How do you get a small protein to hold a surface that is part charge and part grease? Our target, a tetratricopeptide repeat protein from Actinomycetota, presents an acidic loop beside a nonpolar stretch of helix. A binder has to cover the nonpolar part without stranding the nearby carboxylates away from water. The structures and effects described here all come from a computer model, and however plausible, none has been checked by experiment.

The target's sequence is: MYEWYTRGLELLRSGSASAALQLLIRAADAEPGSHSIREALGRAQFGARLFGEAAESFRGIVEEEPAEDYARFGLGLALSRMGDLEGAVEHLALAAAMRPDNQDYTRALRHARATLESRRRPTPDAEERDEGQ

The starting design, an 82-residue minibinder, is: MESVEETLIRVFDSLMRKFLRAMNSNPSGPSDSKFRAFIKFFRRIGRTVNKTFGNSEDLDELDDKFDDKAKRRYREYKRRLR

Folding the sequences together gives this model.
Amino acid sequence: MYEWYTRGLELLRSGSASAALQLLIRAADAEPGSHSIREALGRAQFGARLFGEAAESFRGIVEEEPAEDYARFGLGLALSRMGDLEGAVEHLALAAAMRPDNQDYTRALRHARATLESRRRPTPDAEERDEGQ
Amino acid sequence: MESVEETLIRVFDSLMRKFLRAMNSNPSGPSDSKFRAFIKFFRRIGRTVNKTFGNSEDLDELDDKFDDKAKRRYREYKRRLR
């Protein structure tokens, strides 16, 4: 029985990401090949603001299963929080393309794109955009 | 850094494996209509990703490449069931 996993999930649902993290690390150590546990661990790491660790947990899933939309969504969110907005848009676009009806995915993609564009256009009167592109 | 095409190849391989696994579980055997739906689904992914990154690649050429890969694997799968 993976009591650490089920308790970790309950703590995540209640918003206790840091407490969930301790249990989910133990669960992941006990069953390193479980994508369900790795996903929960990535969620706990993200909630605890450990974005580098969250990115690595989700990346491990998508490297083994490239079409796992939720893990790709999580990876994109973590990369966004780390400031890698180009990487975030890449993964979020794939997740949204795989599940176009998922509003969380499409909303996250729009936000990452807007933030990336804001970084590339520091003034509101950037007249260069009128060159017909 | 991986190109858009390299990323799509890995996603394609994963989706094609899932599709063929689902066909194995189908008690009626292979379904050409579900295979055509798979092709349409993957084409949408490729076009959406390509539009997001602003690539100027020929989308028809990319579609043909993945259609050919999918058709070859699906024909081989059906052949092995005989």

The binder's first helix lies along the target's loop, E65 to E68. Its second helix covers the target's A93, L94, A97 and M98. Every mutation is in the binder, and each mutant is built from and compared with the current lead, the best design so far.

Is K18→Q/G46→K predicted to gain affinity? No, modelled affinity falls. In the starting design, K18 on the first helix forms a salt bridge with the target's E68, while G46 on the second makes no lasting contact. The mutant has no reliable docked position. Losing the charge pair could hurt, as could putting a long lysine where there was no side chain, and this mutant cannot separate the two.

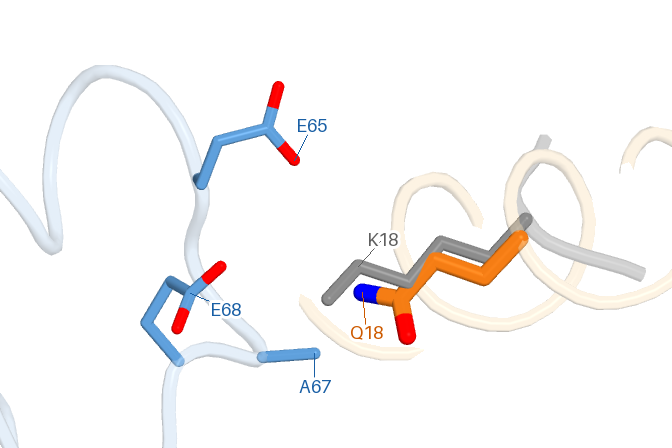
K18→Q near the target's E65, A67 and E68, with the old side chain in gray, the new one in orange and target residues in blue. The close-ups each come from a single predicted structure, whose polar contacts are dashed; only those that persist from model to model count as bonds in the text.

Does L20→K/F41→T leave predicted binding intact? Yes, and it improves it greatly, so this becomes the current lead. Position 20 on the first helix stays clear of the target, and position 41 on the second only grazes the target's M98, before and after.

The contacts change elsewhere. The binder's S14 gains a hydrogen bond to the target's E65 and settles against E65 and A67. Meanwhile, the binder's T7, K18 and V49 give up a hydrogen bond to E90, the salt bridge to E68 and packing with L94, respectively. Replacing two large nonpolar residues may reseat the helices, but the contacts don't explain so large a gain.

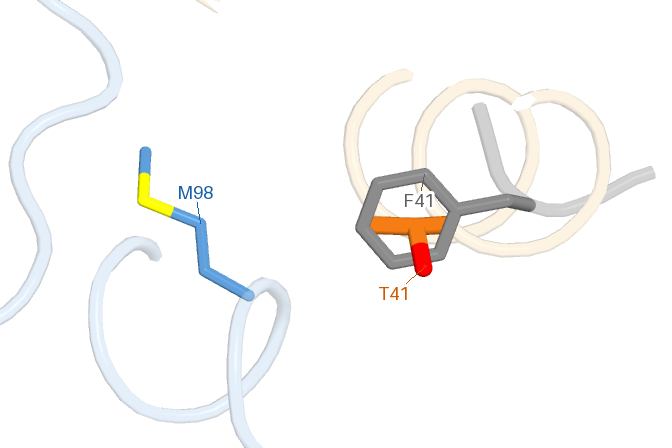
F41→T beside the target's M98.

Does L15→F/I45→A reduce the binder's predicted affinity? Yes, it seems to drop sharply. In the lead, L15 on the first helix rests on the target's A67, and I45 on the second covers A97 and M98. The model cannot place the mutant with confidence. Phenylalanine may crowd the loop, alanine may leave a hollow over the helix, or both.

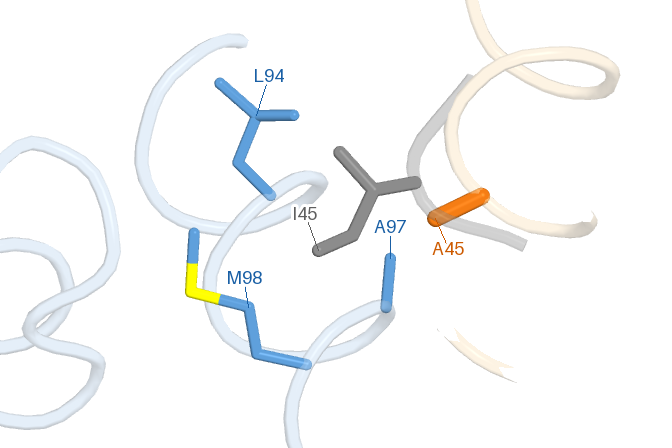
I45→A, overlaid on the lead's pose, with the target's L94, A97 and M98.

Which direction does modelled binding move with I45→H? Steeply downward. This single mutation replaces the side chain covering the target's A97 and M98, and no dependable binding arrangement remains. A flat, polar histidine ring is probably a poor match for a methyl group and a methionine, which offer it little in exchange for shedding water.

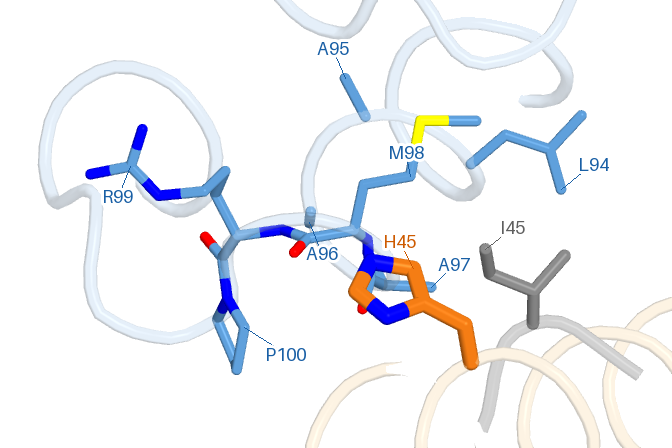
I45→H, overlaid on the lead's pose, with target residues L94 through P100.

Would you expect R10→M/S14→W to loosen this binder's hold? Yes, in the model it loosens a great deal. On the lead's first helix, R10 lies against the target's P66 and hydrogen-bonds to the backbone of E63. S14 nestles against E65, P66 and A67, hydrogen-bonding to E65 and the A67 backbone. The mutant's position is uncertain. Methionine cannot stand in for arginine's hydrogen bond, and tryptophan is probably too big for serine's niche.

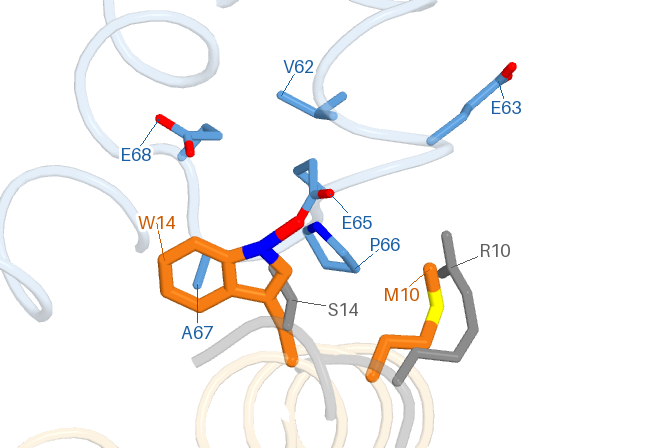
R10→M/S14→W beside the target's E63 and its E65 to E68 loop.

Would ordering K18→S/R44→Y give me a better binder than I have now? No, the prediction is for a much worse one. The lead's K18 reaches across the target's A67 and E68, hydrogen-bonding to the A67 backbone and pairing with D69. R44, on the second helix, lies along the target's A97 and P100 and hydrogen-bonds to the A97 backbone. With both long, flexible donors replaced, the model finds no convincing fit, though either loss could be responsible.

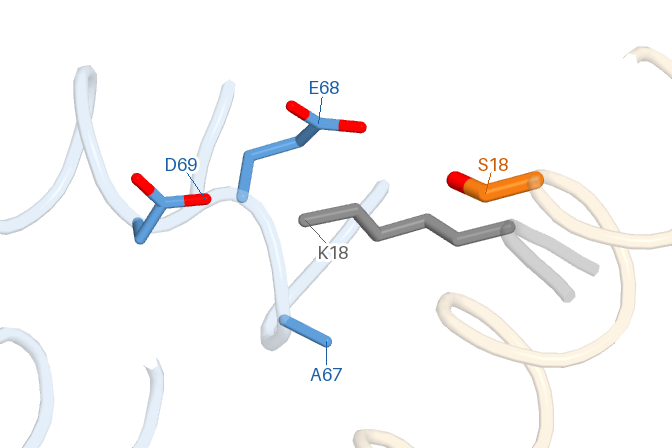
K18→S, overlaid on the lead's pose, with the target's A67, E68 and D69.

Is I45→V/K65→E a gain-of-affinity change in the model? No, it reduces affinity. Valine still meets the target's A97 and M98, as isoleucine does. The binder's position 65, on its third helix, has no persistent contact with either charge. The smaller valine may fit less snugly, or the added negative charge may be unwelcome to an acidic target.

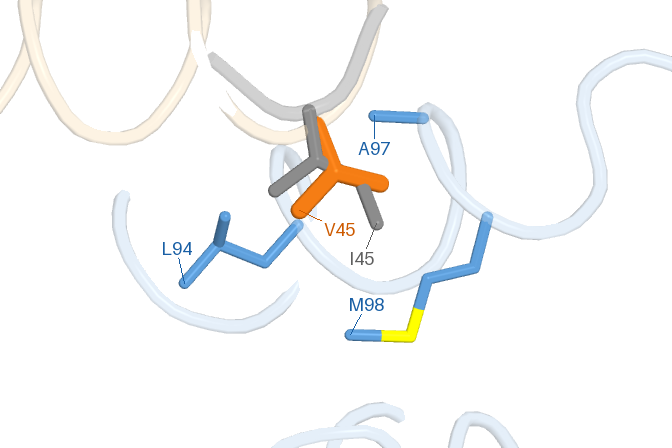
I45→V against the target's L94, A97 and M98.

Does I45→V alone leave computed binding intact? No, it impairs binding, so the charge reversal isn't needed to produce a loss. The target partners are still A97 and M98. Valine is just one carbon shorter than isoleucine, which suggests that a side chain can touch the same neighbors yet fill the space between them less well.

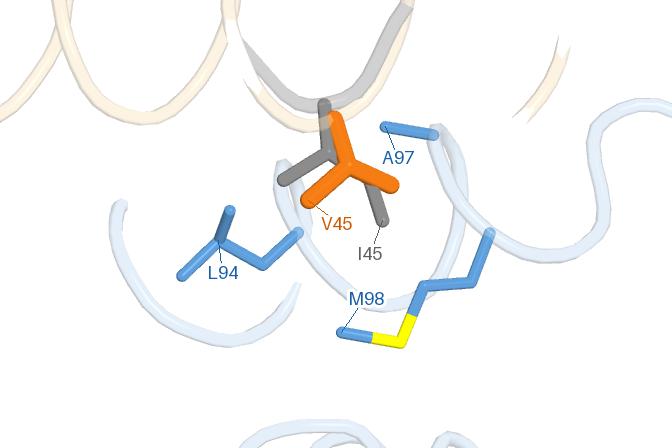
The single mutation I45→V with the target's L94, A97 and M98.

Does L15→Y/I45→Y reduce modelled affinity for the target? Yes, it seems to decrease greatly. Y15 keeps leucine's contact with the target's A67 and also reaches M98. Y45 keeps M98 but trades A97 for L94, and the binder's R44 loses its hydrogen bond to the A97 backbone. The two rings may be propping the binder away from A97, so extra reach need not mean a better fit.

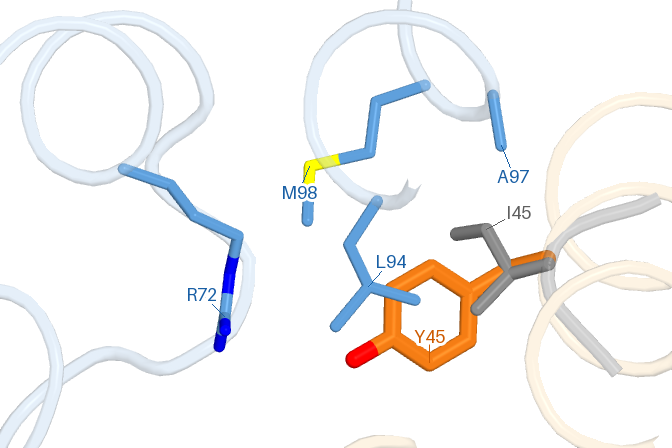
I45→Y among the target's R72, L94, A97 and M98.

Which way does predicted binding move with V11→I/L15→I? A long way down. On the lead's first helix, V11 brushes the target's P66 and A67, and L15 sits on A67. The changes look mild, yet the mutant cannot be docked reliably. Isoleucine branches closer to the backbone than leucine, which could spoil the fit at 15, though the added bulk at 11 is also a suspect.

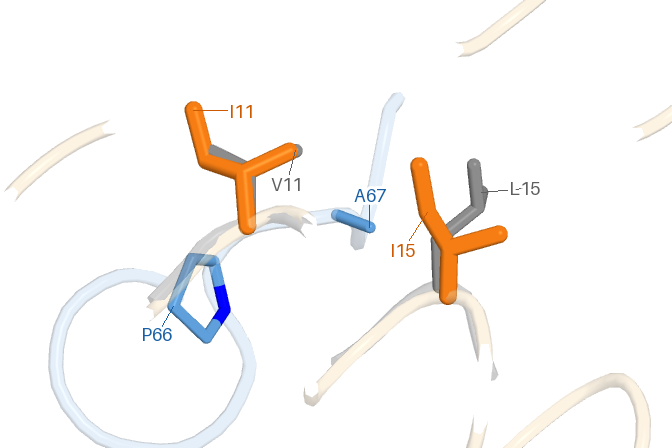
V11→I/L15→I facing the target's P66 and A67.

Would you expect R10→I/S14→Y to loosen the hold? Yes, the predicted hold is far weaker. The lead's hydrogen bonds to the target's E63, E65 and A67 come partly from these two residues, and the model is unsure where the mutant sits. Isoleucine has no side-chain donor, and tyrosine carries its hydroxyl much farther out than serine, probably too far for this close-fitting loop.

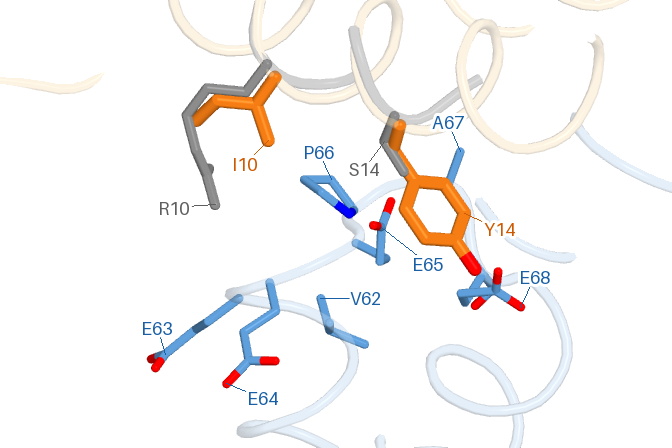
R10→I/S14→Y, overlaid on the lead's pose, with target residues V62 through E68.

Would ordering V11→I/V49→I get me a better binder? Yes, according to the model, and it becomes the current lead. Position 11 still only skims the target's P66 and A67. On the second helix, position 49 goes from a glancing touch to real packing against the target's L94, although the binder's I45 slips off A97. Filling space beside L94 is the likeliest benefit, but neither mutation is tested alone. Isoleucine is tolerated at 11 here, which shifts suspicion for the earlier loss toward L15→I.

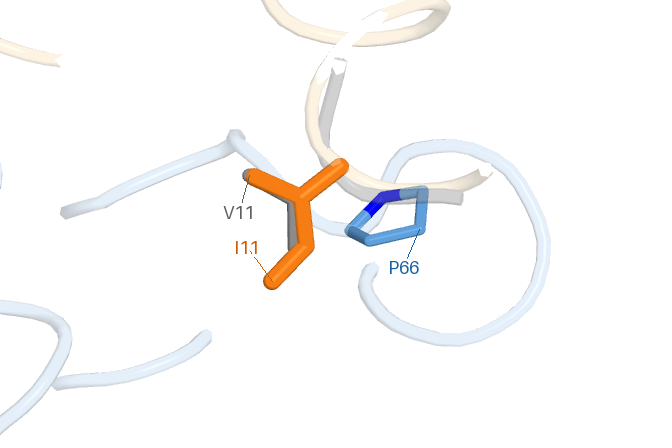
V11→I beside the target's P66.

Is K18→Q/E57→P expected to gain affinity? No, predicted affinity is about the same, and the lead stays. Glutamine keeps lysine's packing and backbone hydrogen bond with the target's A67, but loses the contact with E68 and the salt bridge to D69. Position 57, in a binder loop, stays off the target. Unless proline is compensating, the grip on A67 seems to matter more than the charge. That casts some suspicion on G46→K in the first mutant, though the background has since changed.

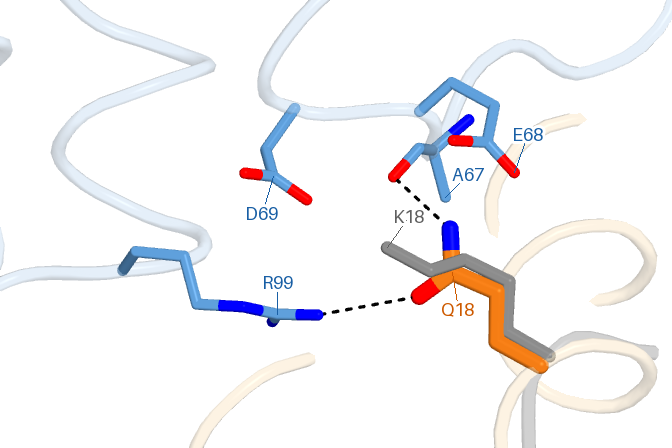
K18→Q with the target's A67, E68, D69 and R99.

Does T52→L leave predicted binding intact? Yes, and it improves it, making this the current lead. Threonine on the second helix touches the target's E90. Leucine keeps that contact and extends to L94, while the binder's I45 regains A97. The longer nonpolar side chain plausibly covers more of the greasy patch, and leucine is also more at home in a helix.

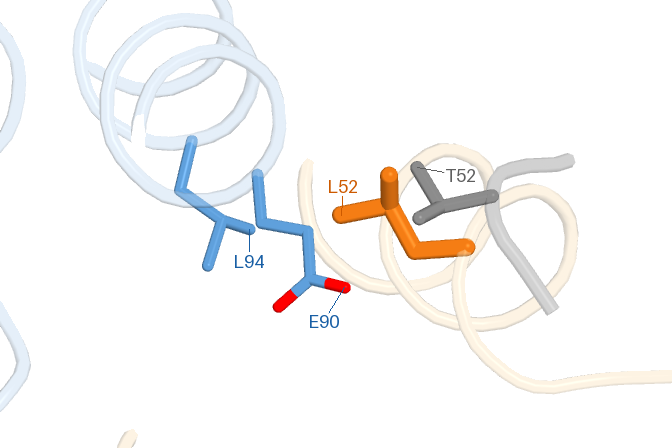
T52→L against the target's E90 and L94.

Does R10→D/I45→V reduce computed affinity? Yes, it seems to decrease. Arginine lies against the target's P66, which the short aspartate hardly reaches. Valine again keeps A97 and M98, and the binder's F53 picks up a contact with the target's E90. That addition evidently doesn't offset the changes, one of which has already proved costly in the model.

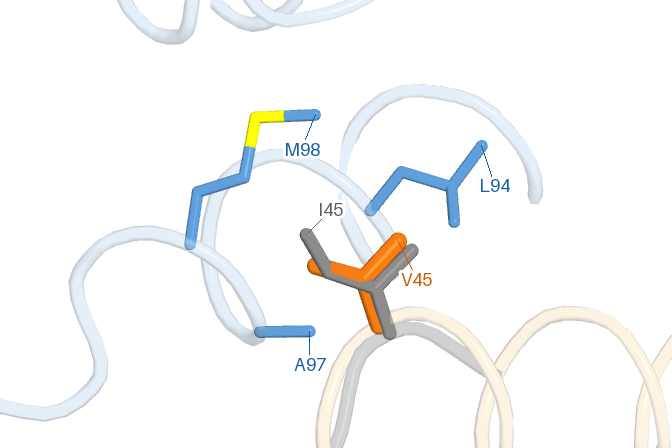
I45→V next to the target's L94, A97 and M98.

Which direction does binding move in the model with S14→L/T41→F? Sharply downward. Leucine removes the hydroxyl that bonds with the target's E65 and A67 and adds bulk against the loop. Phenylalanine, replacing a threonine that lightly touches the target's A97 and M98, undoes half of an earlier favorable pair. No trustworthy docking emerges, and either mutation could be the cause.

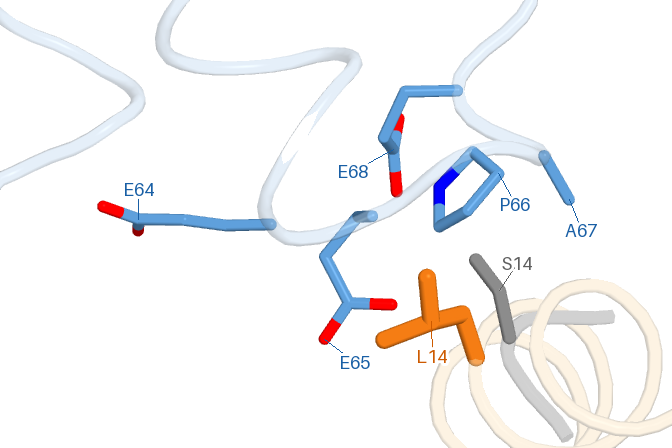
S14→L, overlaid on the lead's pose, with target residues E64 through E68.

Would you expect R10→D/F35→L to loosen the binder's hold? Yes, it is predicted to loosen greatly. Position 10 again loses most of its contact with the target's P66, and the binder's F53 again meets E90. Position 35, on the second helix, has no regular target contact as either residue, so the contacts alone don't account for the size of the drop.

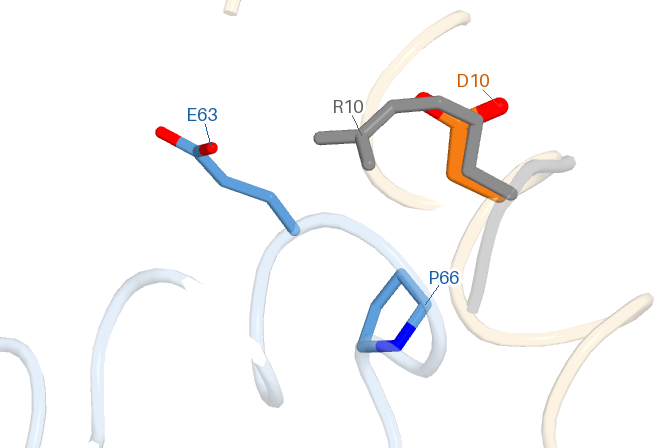
R10→D near the target's E63 and P66.

Would ordering R10→D alone give me a better binder than I have now? No, a worse one is predicted. Aspartate largely uncovers the target's P66 and brings a negative charge toward E63 and its acidic neighbors, and both effects probably hurt. The loss is milder than with F35→L included, suggesting that F35 helps indirectly, perhaps by supporting the binder's fold.

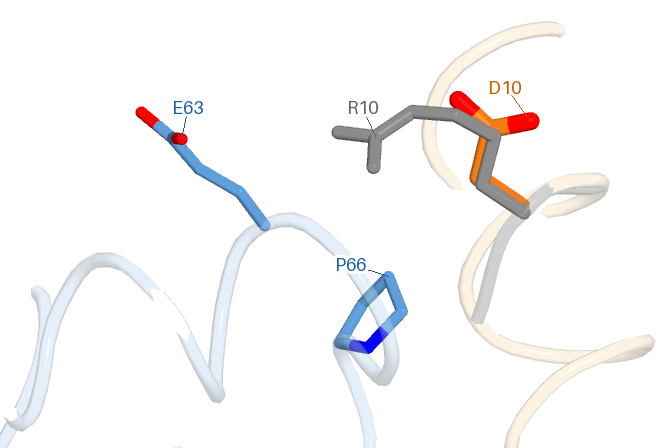
The single mutation R10→D with the target's E63 and P66.

The best design overall carries L20→K/F41→T, V11→I/V49→I and T52→L. It is predicted to bind far better than the starting design, and the model is confident of its interface.

Its sequence is: MESVEETLIRIFDSLMRKFKRAMNSNPSGPSDSKFRAFIKTFRRIGRTINKLFGNSEDLDELDDKFDDKAKRRYREYKRRLR

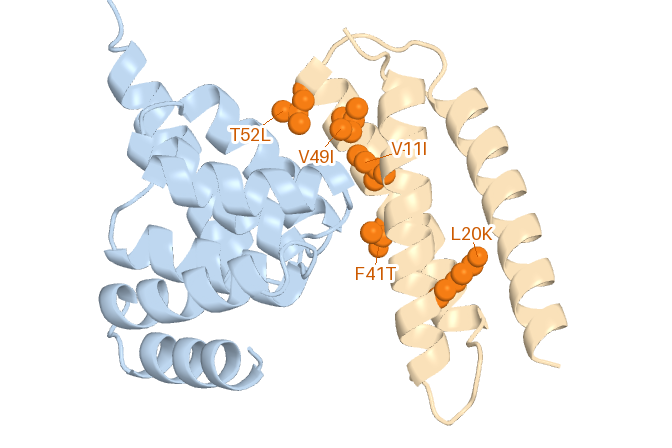
The final complex, with the target in pale blue, the binder in pale orange and side chains that differ from the start as orange spheres.

So what does this target want? Along its acidic loop, the predictions favor a small hydrogen-bonding serine at binder position 14, leucine at 15 against the target's A67, and arginine at 10 over P66. Position 18 seems to need a long donor that reaches the A67 backbone, either lysine or glutamine. The binder's R17 and R21 add salt bridges to the target's E65 and E68, though neither is tested by mutation.

Over the target's nonpolar helix, the predictions favor well-fitted aliphatic side chains: isoleucine at binder position 45 on A97 and M98, and isoleucine at 49 and leucine at 52 on L94. The binder's T48 and R44 complete the cover, with R44 bonding to the A97 backbone. It also looks best to keep the binder's K20 and T41 together, and to retain F35.

The clearest things to avoid in the model are aspartate at 10 and a shorter or ring-bearing residue at 45. Bulk at 14 and substitutes for leucine at 15 also accompany large predicted losses every time, although always alongside a second mutation.